Fitting an antibody to a helix-turn-helix protein

A surface that mixes arginines, acidic groups and nonpolar patches poses an awkward chemical problem. A binder has to cover the nonpolar parts closely while compensating any charge that it takes out of water. Here that surface belonged to a helix-turn-helix domain-containing protein from Nitrospirota, and the binder was an antibody Fv. All the structures and outcomes described were computed, and none was measured at the bench.

Target sequence: MGTAPKSELMTVAETCRYLKITPRTLYRYLRSRQIPAFKLGKEWRFVRSDLEQWIRDRTRSAVSSSTE

Starting design: VH: QVQLVQSGAEVKKPGASVKVSCKASGYTFALAWMHWVRQAPGQGLEWMGYIYPRNGDTKYNEKFKGKATMTSDTSASTAYMELSSLRSDDTAVYYCARVGYIRPGLAYWGQGTTVTVSS VL: DIVMTQSPSTLSASVGDRVTITCKASQSVDDDLAWYQQKPGKAPKLLISDASSLQSGVPSRFSGSGSGTEFTLTISSLQPDDFATYFCQQSYEDPWTFGQGTKLEIK

Computed backbone of the complex, before any changes:
């Protein structure tokens, strides 16, 4: 259960719109366990604030990886 | 600066249990799956499963169901894997690992924990 | 379970050689294929993901190709640091599986 408004919990379709990616791409992220998500029954669900934090972490990682 | 630091080597007798820890830093621990990978001496790599620390969801390779139990403590940024009813063929190095942000694949690995089971 | 079979199991080569390691999947894994390098006593290091995408910091002499069921890892000009064991791994479906490994030895 999210702690945010009802739009905080997103479906595959809503997440694709939010991230501006195709469902094929999102399912690739899900198969590889790259993107924060959980199953509610048989369906994938996404927490908007978790995705926002994941985006921040991903951005930080891209900058840091150039120092290897 | 993602780092995964594992607990030290363990020597156990058959029938005992062991709990290996993997302390994470440099990222939001709850939001990335932690995978566990086994490597027996002189052998290849075997995927054991993962845990999603946000909600504790796990997926186990069927080979390790009943043998391995994966848990996590988000407040400590630490994942755990417990092996029960140890046998000599559980002797291996156990790694924690997680997928990279940009591309798939296990980009971040702990240093490994050697578990030796002998009488 | 998807079986990943590498060939050869052991490869002897000299510095400067071009080497190729092959990985075959028992069913299509699309391009959900990664390559790892492992040296004794160390954790595996991710070299390539998505069959051909080079991980940051990995030298450009490493390359990957293939899709579906057959994949190759190529080192265009072998360096001393490249003597190690190499593993392929599919992430197309659970359980994720690795190839048995290819040990690259100095001739």
């Amino acid at each position: 259960m999210g702690t945010a408004p009802k739009s905080e919990l997103m479906t595959v379709a809503e997440t694709c719109r939010y991230l501006k990616i195709t469902p094929r791409t999102l399912y690739r992220y899900l198969r590889s366990r790259q993107i924060p998500a959980f199953k509610l029954g048989k369906e994938w669900r996404f927490v908007r604030s978790d995705l926002e934090q994941w985006i921040r972490d991903r951005t930080r990682s891209a900058v840091s990886s150039s120092t290897e | 600066q993602v780092q995964l630091v594992q607990s030290g080597a363990e020597v156990k007798k058959p029938g005992a249990s062991v709990k290996v820890s993997c302390k994470a830093s440099g990222y939001t621990f709850a939001l990335a799956w932690m995978h566990w990978v086994r490597q027996a001496p002189g052998q290849g790599l075997e995927w054991m499963g993962y845990i999603y620390p946000r909600n504790g969801d796990t997926k186990y390779n069927e080979k390790f169901k009943g043998k391995a139990t994966m848990t996590s403590d988000t407040s400590a940024s630490t994942a755990y894997m417990e092996l029960s009813s140890l046998r000599s063929d559980d002797t291996a190095v156990y790694y924690c690992a997680r997928v990279g942000y940009i591309r798939p694949g296990l980009a971040y690995w702990g240093q490994g924990t050697t578990v030796t089971v002998s009488s | 379970d998807i079986v990943m079979t590498q060939s050869p199991s052991t490869l002897s080569a000299s510095v400067g050689d071009r080497v190729t390691i092959t990985c075959k999947a028992s069913q299509s894994v699309d391009d959900d294929l990664a390559w790892y390098q492992q040296k004794p006593g160390k954790a595996p290091k991710l070299l390539i993901s998505d069959a051909s995408s080079l991980q940051s910091g990995v030298p450009s002499r490493f390359s990957g190709s293939g899709s579906g069921t057959e994949f190759t890892l190529t080192i265009s000009s072998l360096q001393p640091d490249d003597f190690a064991t190499y593993f392929c791994q599919q992430s197309y479906e659970d359980p994720w599986t690795f190839g048995q490994g290819t040990k690259l030895e100095i001739k």

Residues are numbered sequentially along each chain, and the antibody's are marked VH or VL. In the starting model, VH covered the target's R33 to A37 loop and the helix carrying D50 to S61, while VL faced target R28, R31 and R33. Each mutant was made from, and compared with, the working design, meaning the best one up to that point.

1. VH W33→Y replaced a CDR-H1 tryptophan that lay against target R33, I35, P36 and A37. The calculation had no real preference, so the working design stayed as it was. Tyrosine kept the contact with target R33 and formed a hydrogen bond to the backbone of A37. That bond may have made up for the coverage lost with the smaller ring.

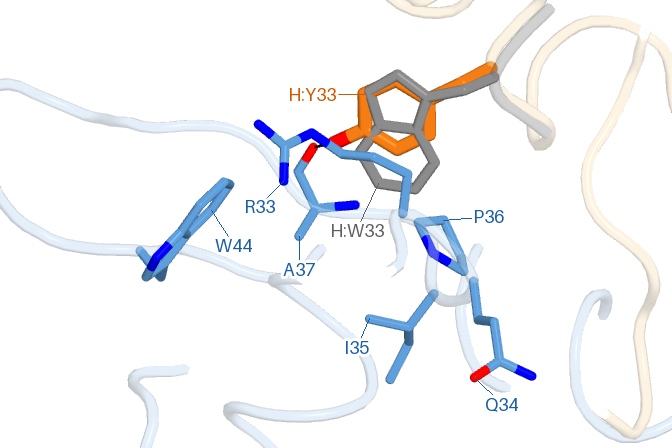
VH W33→Y beside target R33 to A37 and W44, with the old side chain in gray, the new one in orange and target residues in blue. Dashes in these pictures mark polar contacts in a single prediction; the text goes by what most predictions agree on, which may be fewer bonds.

2. VH Y52→F was paired with VL Y92→Q. The first tyrosine, in CDR-H2, touched target P36 and A37 and hydrogen-bonded to the latter's backbone, while the second, in CDR-L3, rested against target R31. This mutant was favored and became the working design. VH F52 kept only the contact with target P36, and VL Q92 formed a hydrogen bond to target R31. An amide is a reasonable partner for arginine, as a phenyl ring is for proline, but the gain could not be assigned to either substitution alone.

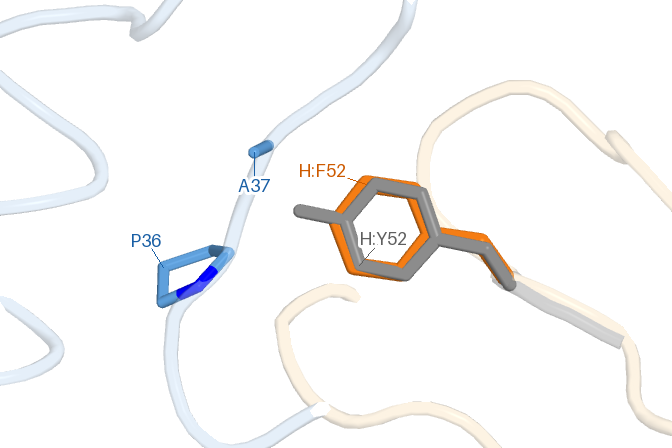
VH Y52→F beside target P36 and A37.

3. VH W33→Y was tried on the new working design, where the tryptophan still spanned target R33, I35, P36 and A37. It was neither favored nor disfavored, and tryptophan stayed. Tyrosine again touched target R33 and bonded to the A37 backbone, suggesting that the change at VH position 52 had done little to alter this trade.

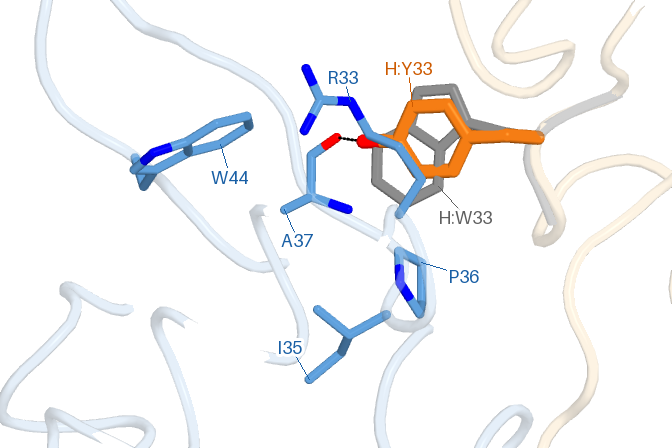
VH W33→Y with target R33, I35, P36, A37 and W44.

4. VH L31→F and VH W33→Y changed CDR-H1 in two places. The leucine had sat against target P36, D50 and Q53, and the tryptophan along the target loop. The calculation strongly disfavored the pair, which was dropped. VH F31 reached target D50 and Q53 but not P36, VH Y33 behaved as before, and VH Y101 lost contact with target W54. Since the tyrosine substitution alone had been neutral, the likely cause was VH F31, by itself or in combination. A rigid ring may have fitted poorly in a space that suited branched leucine.

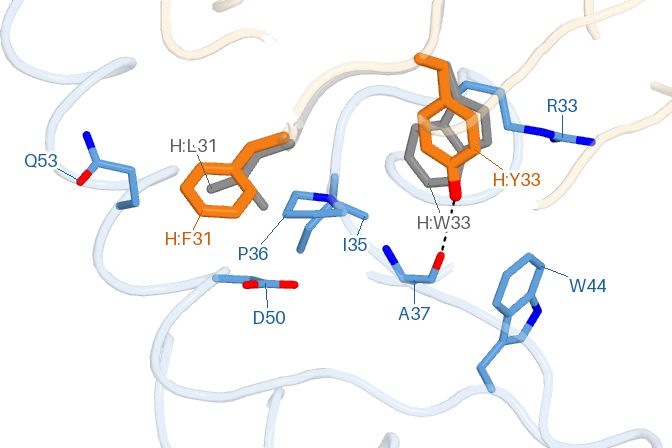
VH L31→F and VH W33→Y among target residues including R33, P36, D50 and Q53.

5. VH F52→W enlarged the ring that rested on target P36. The mutant was heavily disfavored, and phenylalanine remained. Tryptophan still touched target P36 but gained no other partner, and across the interface VL D50 lost its salt bridge to target R28. The extra bulk may have shifted how the whole Fv sat, although the local contacts did not explain so large a penalty.

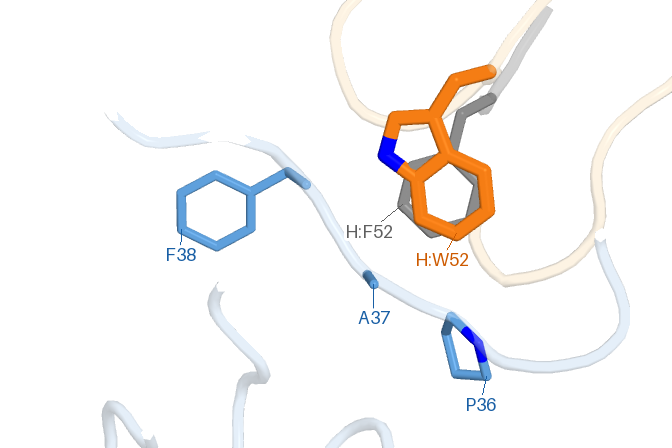
VH F52→W next to target P36, A37 and F38.

6. VH W33→F put a plain phenyl ring in place of the indole that covered target R33, I35, P36 and A37. The calculation favored it, and it was carried forward. VH F33 touched only target R33, but VH F52 now reached target A37 and F38 as well as P36. The smaller ring may have let its neighbor settle against the target. Size was probably not the whole story, because tyrosine had brought no gain, perhaps because its hydroxyl occupied the room near target A37.

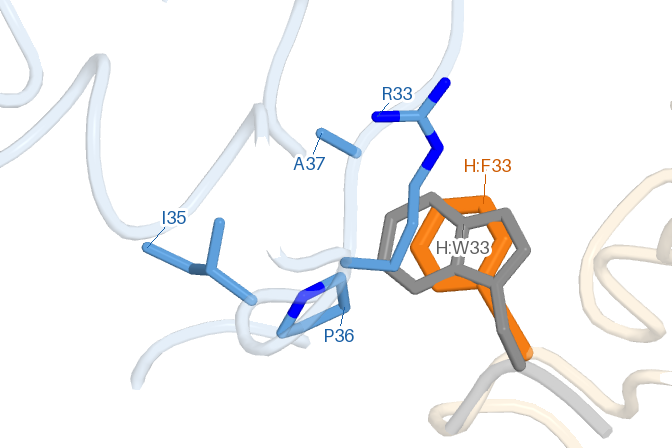
VH W33→F with target R33, I35, P36 and A37.

7. VH I102→G removed a CDR-H3 side chain that lay against target R58 and A62, at a position whose backbone bonded to target Q34. This substitution was disfavored and left behind. The backbone bond survived, and VH R103 added another to the same residue, but the side-chain contacts vanished. So did the backbone bond from VH Y101 to target R58, along with the contacts of VH P104 with target Q34 and VH F52 with target F38. Glycine probably cost both nonpolar coverage and loop stiffness.

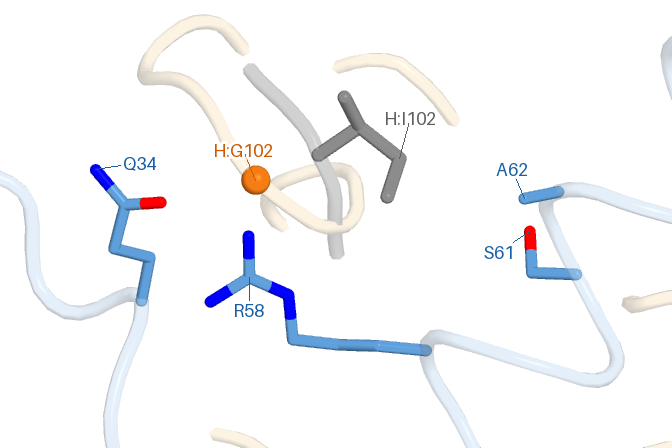
VH I102→G near target Q34, R58, S61 and A62.

8. VH F52→S and VH R54→K came together in CDR-H2. The phenylalanine had covered target P36, A37 and F38, and the arginine had formed a salt bridge with target D50. The pair was disfavored by a wide margin, and neither was kept. VH K54 preserved the salt bridge, whereas VH S52 made no lasting contact with the target. Uncovering the nonpolar patch seemed the likelier cause, though the lysine was never tested separately.

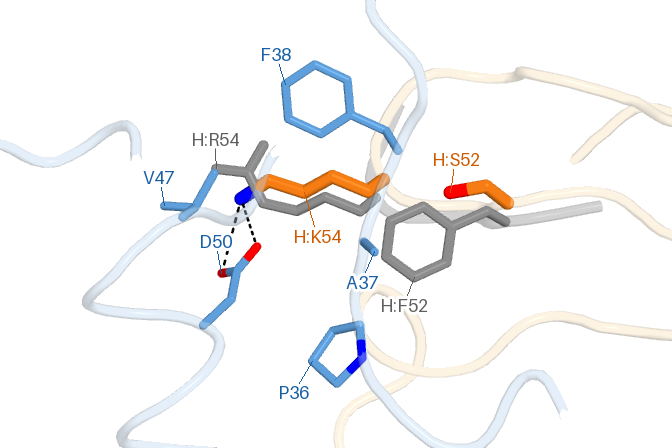
VH F52→S and VH R54→K with target P36, A37, F38, V47 and D50.

9. VL S91→D introduced a negative charge in CDR-L3, where serine had only grazed target R31. Favored by the calculation, this mutant became the working design. The aspartate formed a salt bridge with target R28, joining VL D32 and VL D50 around that arginine. VH P104 also gained contact with target S32, while VH F52 lost target F38. An arginine can donate several hydrogen bonds at once, so another carboxylate probably improved the match to this basic part of the surface.

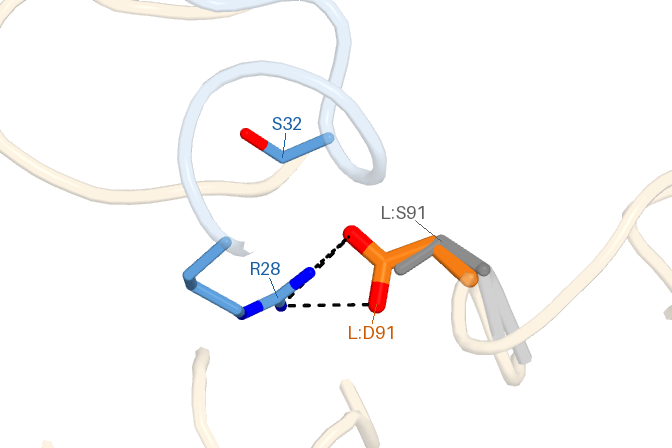
VL S91→D beside target R28 and S32.

10. VL S56→N altered a CDR-L2 serine that only brushed target S65. The calculation rated the two designs about equally, and serine stayed. Asparagine did form a hydrogen bond to target S65. At the edge of an interface, however, such a bond may be worth little more than the bonds to water that it replaces.

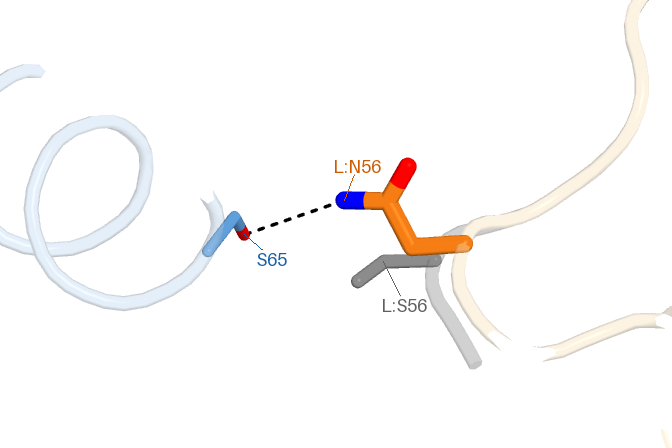
VL S56→N next to target S65.

11. VH I102→V trimmed one carbon from the isoleucine, which at this stage touched target R58 and bonded through its backbone to target Q34. No clear preference emerged, leaving the working design unchanged. Valine kept the backbone bond and leaned on target A62 in place of R58. Taken with the glycine result, this suggested that a branched nonpolar side chain mattered more than its exact length.

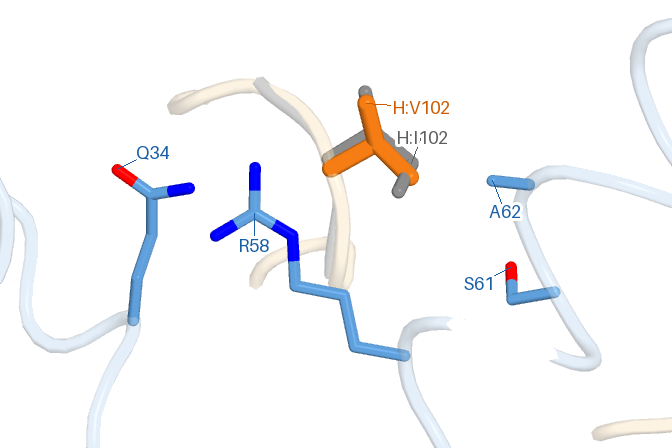
VH I102→V with target Q34, R58, S61 and A62.

12. VL D94→E lengthened the CDR-L3 acid that paired with target R33. The calculation was essentially indifferent, so aspartate was retained. Glutamate made the same salt bridge, and the two flexible side chains could presumably absorb the added length without improving the pairing.

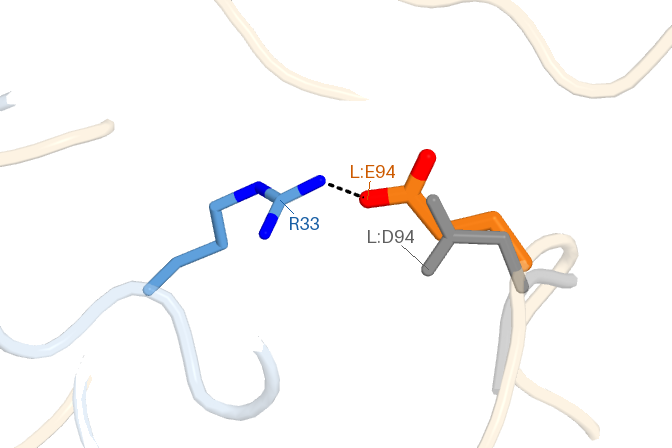
VL D94→E beside target R33.

13. VH P104→Q was combined with VL D32→E. The CDR-H3 proline had nestled against target R28, S32 and Q34, and the CDR-L1 aspartate had formed salt bridges with both target R28 and R31. The calculation sharply disfavored this mutant, and it was set aside. VH Q104 touched only target S32, to which it hydrogen-bonded, and VL E32 paired only with target R31. VL D50 also lost its bridge to target R28, while VH G100 and VH R103 gained backbone bonds to target Q34. Stripping partners from target R28 was a plausible cause, but the two substitutions could not be judged apart.

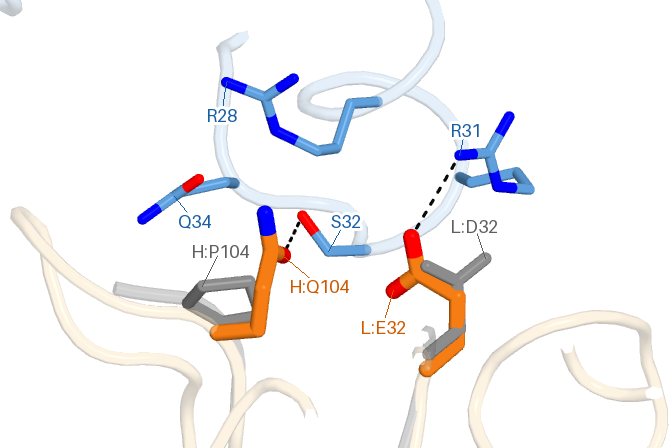
VH P104→Q and VL D32→E with target R28, R31, S32 and Q34.

14. VL D30→E extended a CDR-L1 aspartate that had no stable contact with the target. The mutant came out about level with the working design and was not adopted. Glutamate made only glancing contact with target R31. Being near an arginine was apparently not enough without the geometry for a salt bridge.

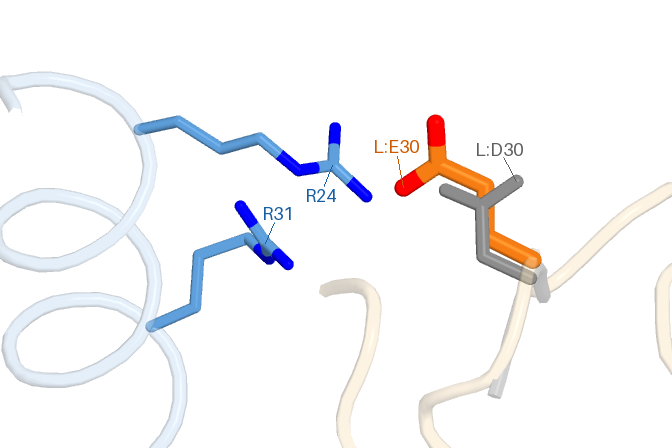
VL D30→E near target R24 and R31.

15. VH G100→D and VH Y101→P changed adjacent CDR-H3 positions. The glycine had scarcely met target Q34, while the tyrosine lay against target W54, D57, R58 and S61 and made backbone bonds to target Q34 and R58. The calculation leaned neither way, and the working design stood. VH D100 hydrogen-bonded to target S61, and VH P101 kept all of the tyrosine's partners except that serine. VH I102 picked up target S61 but lost its bond to Q34, and VH F52 regained target F38. Gains and losses may simply have balanced.

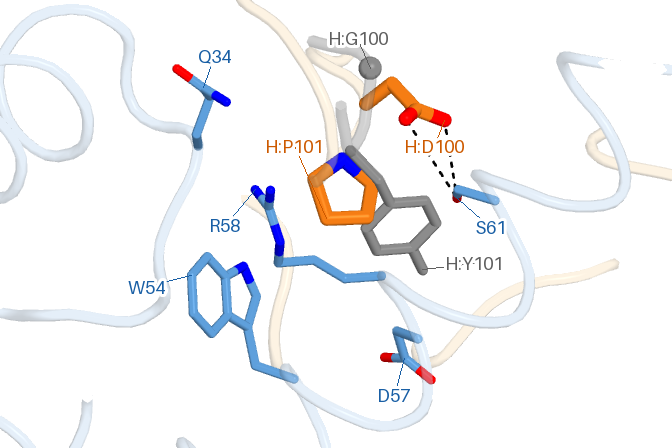
VH G100→D and VH Y101→P with target Q34, W54, D57, R58 and S61.

The best design overall was mutant 9, which carried VH W33→F, VH Y52→F, VL S91→D and VL Y92→Q. The calculation strongly favored it over the starting design, and its interface was predicted with confidence.

Final design: VH: QVQLVQSGAEVKKPGASVKVSCKASGYTFALAFMHWVRQAPGQGLEWMGYIFPRNGDTKYNEKFKGKATMTSDTSASTAYMELSSLRSDDTAVYYCARVGYIRPGLAYWGQGTTVTVSS VL: DIVMTQSPSTLSASVGDRVTITCKASQSVDDDLAWYQQKPGKAPKLLISDASSLQSGVPSRFSGSGSGTEFTLTISSLQPDDFATYFCQQDQEDPWTFGQGTKLEIK

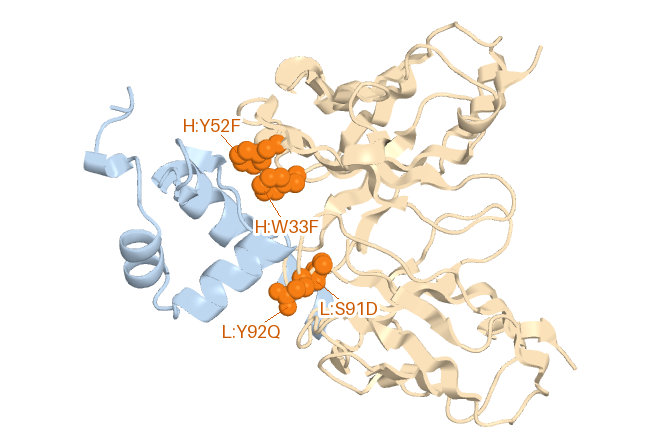
The whole final complex, with the target in pale blue, the binder in pale orange and the side chains that differ from the start as orange spheres.

On the basic side of this target, the predictions favored acids placed to pair directly with arginines. VL D32, D50 and D91 surrounded target R28, VL D32 and Q92 met target R31, and either acid served at VL position 94 opposite target R33. That arginine was also enclosed by the rings of VH F33, H35 and Y50 and VL W96.

Along the target loop, the predictions favored nonpolar side chains of moderate size, with leucine at VH position 31 and phenylalanine at VH positions 33 and 52. Nearby, VH R54 paired with target D50, and VH T28 bonded to target D57. The favored CDR-H3 made backbone bonds to target Q34, covered the helix around target R58 with VH Y101 and a branched residue at VH position 102, and set VH P104 against target R28, S32 and Q34.

The predictions argued against tryptophan at VH position 52 and glycine at VH position 102. Less directly, the double mutants warned against a ring at VH position 31, a small polar residue at VH position 52, and changes that pulled partners away from target R28. Extra polar contacts at the rim brought no predicted gain.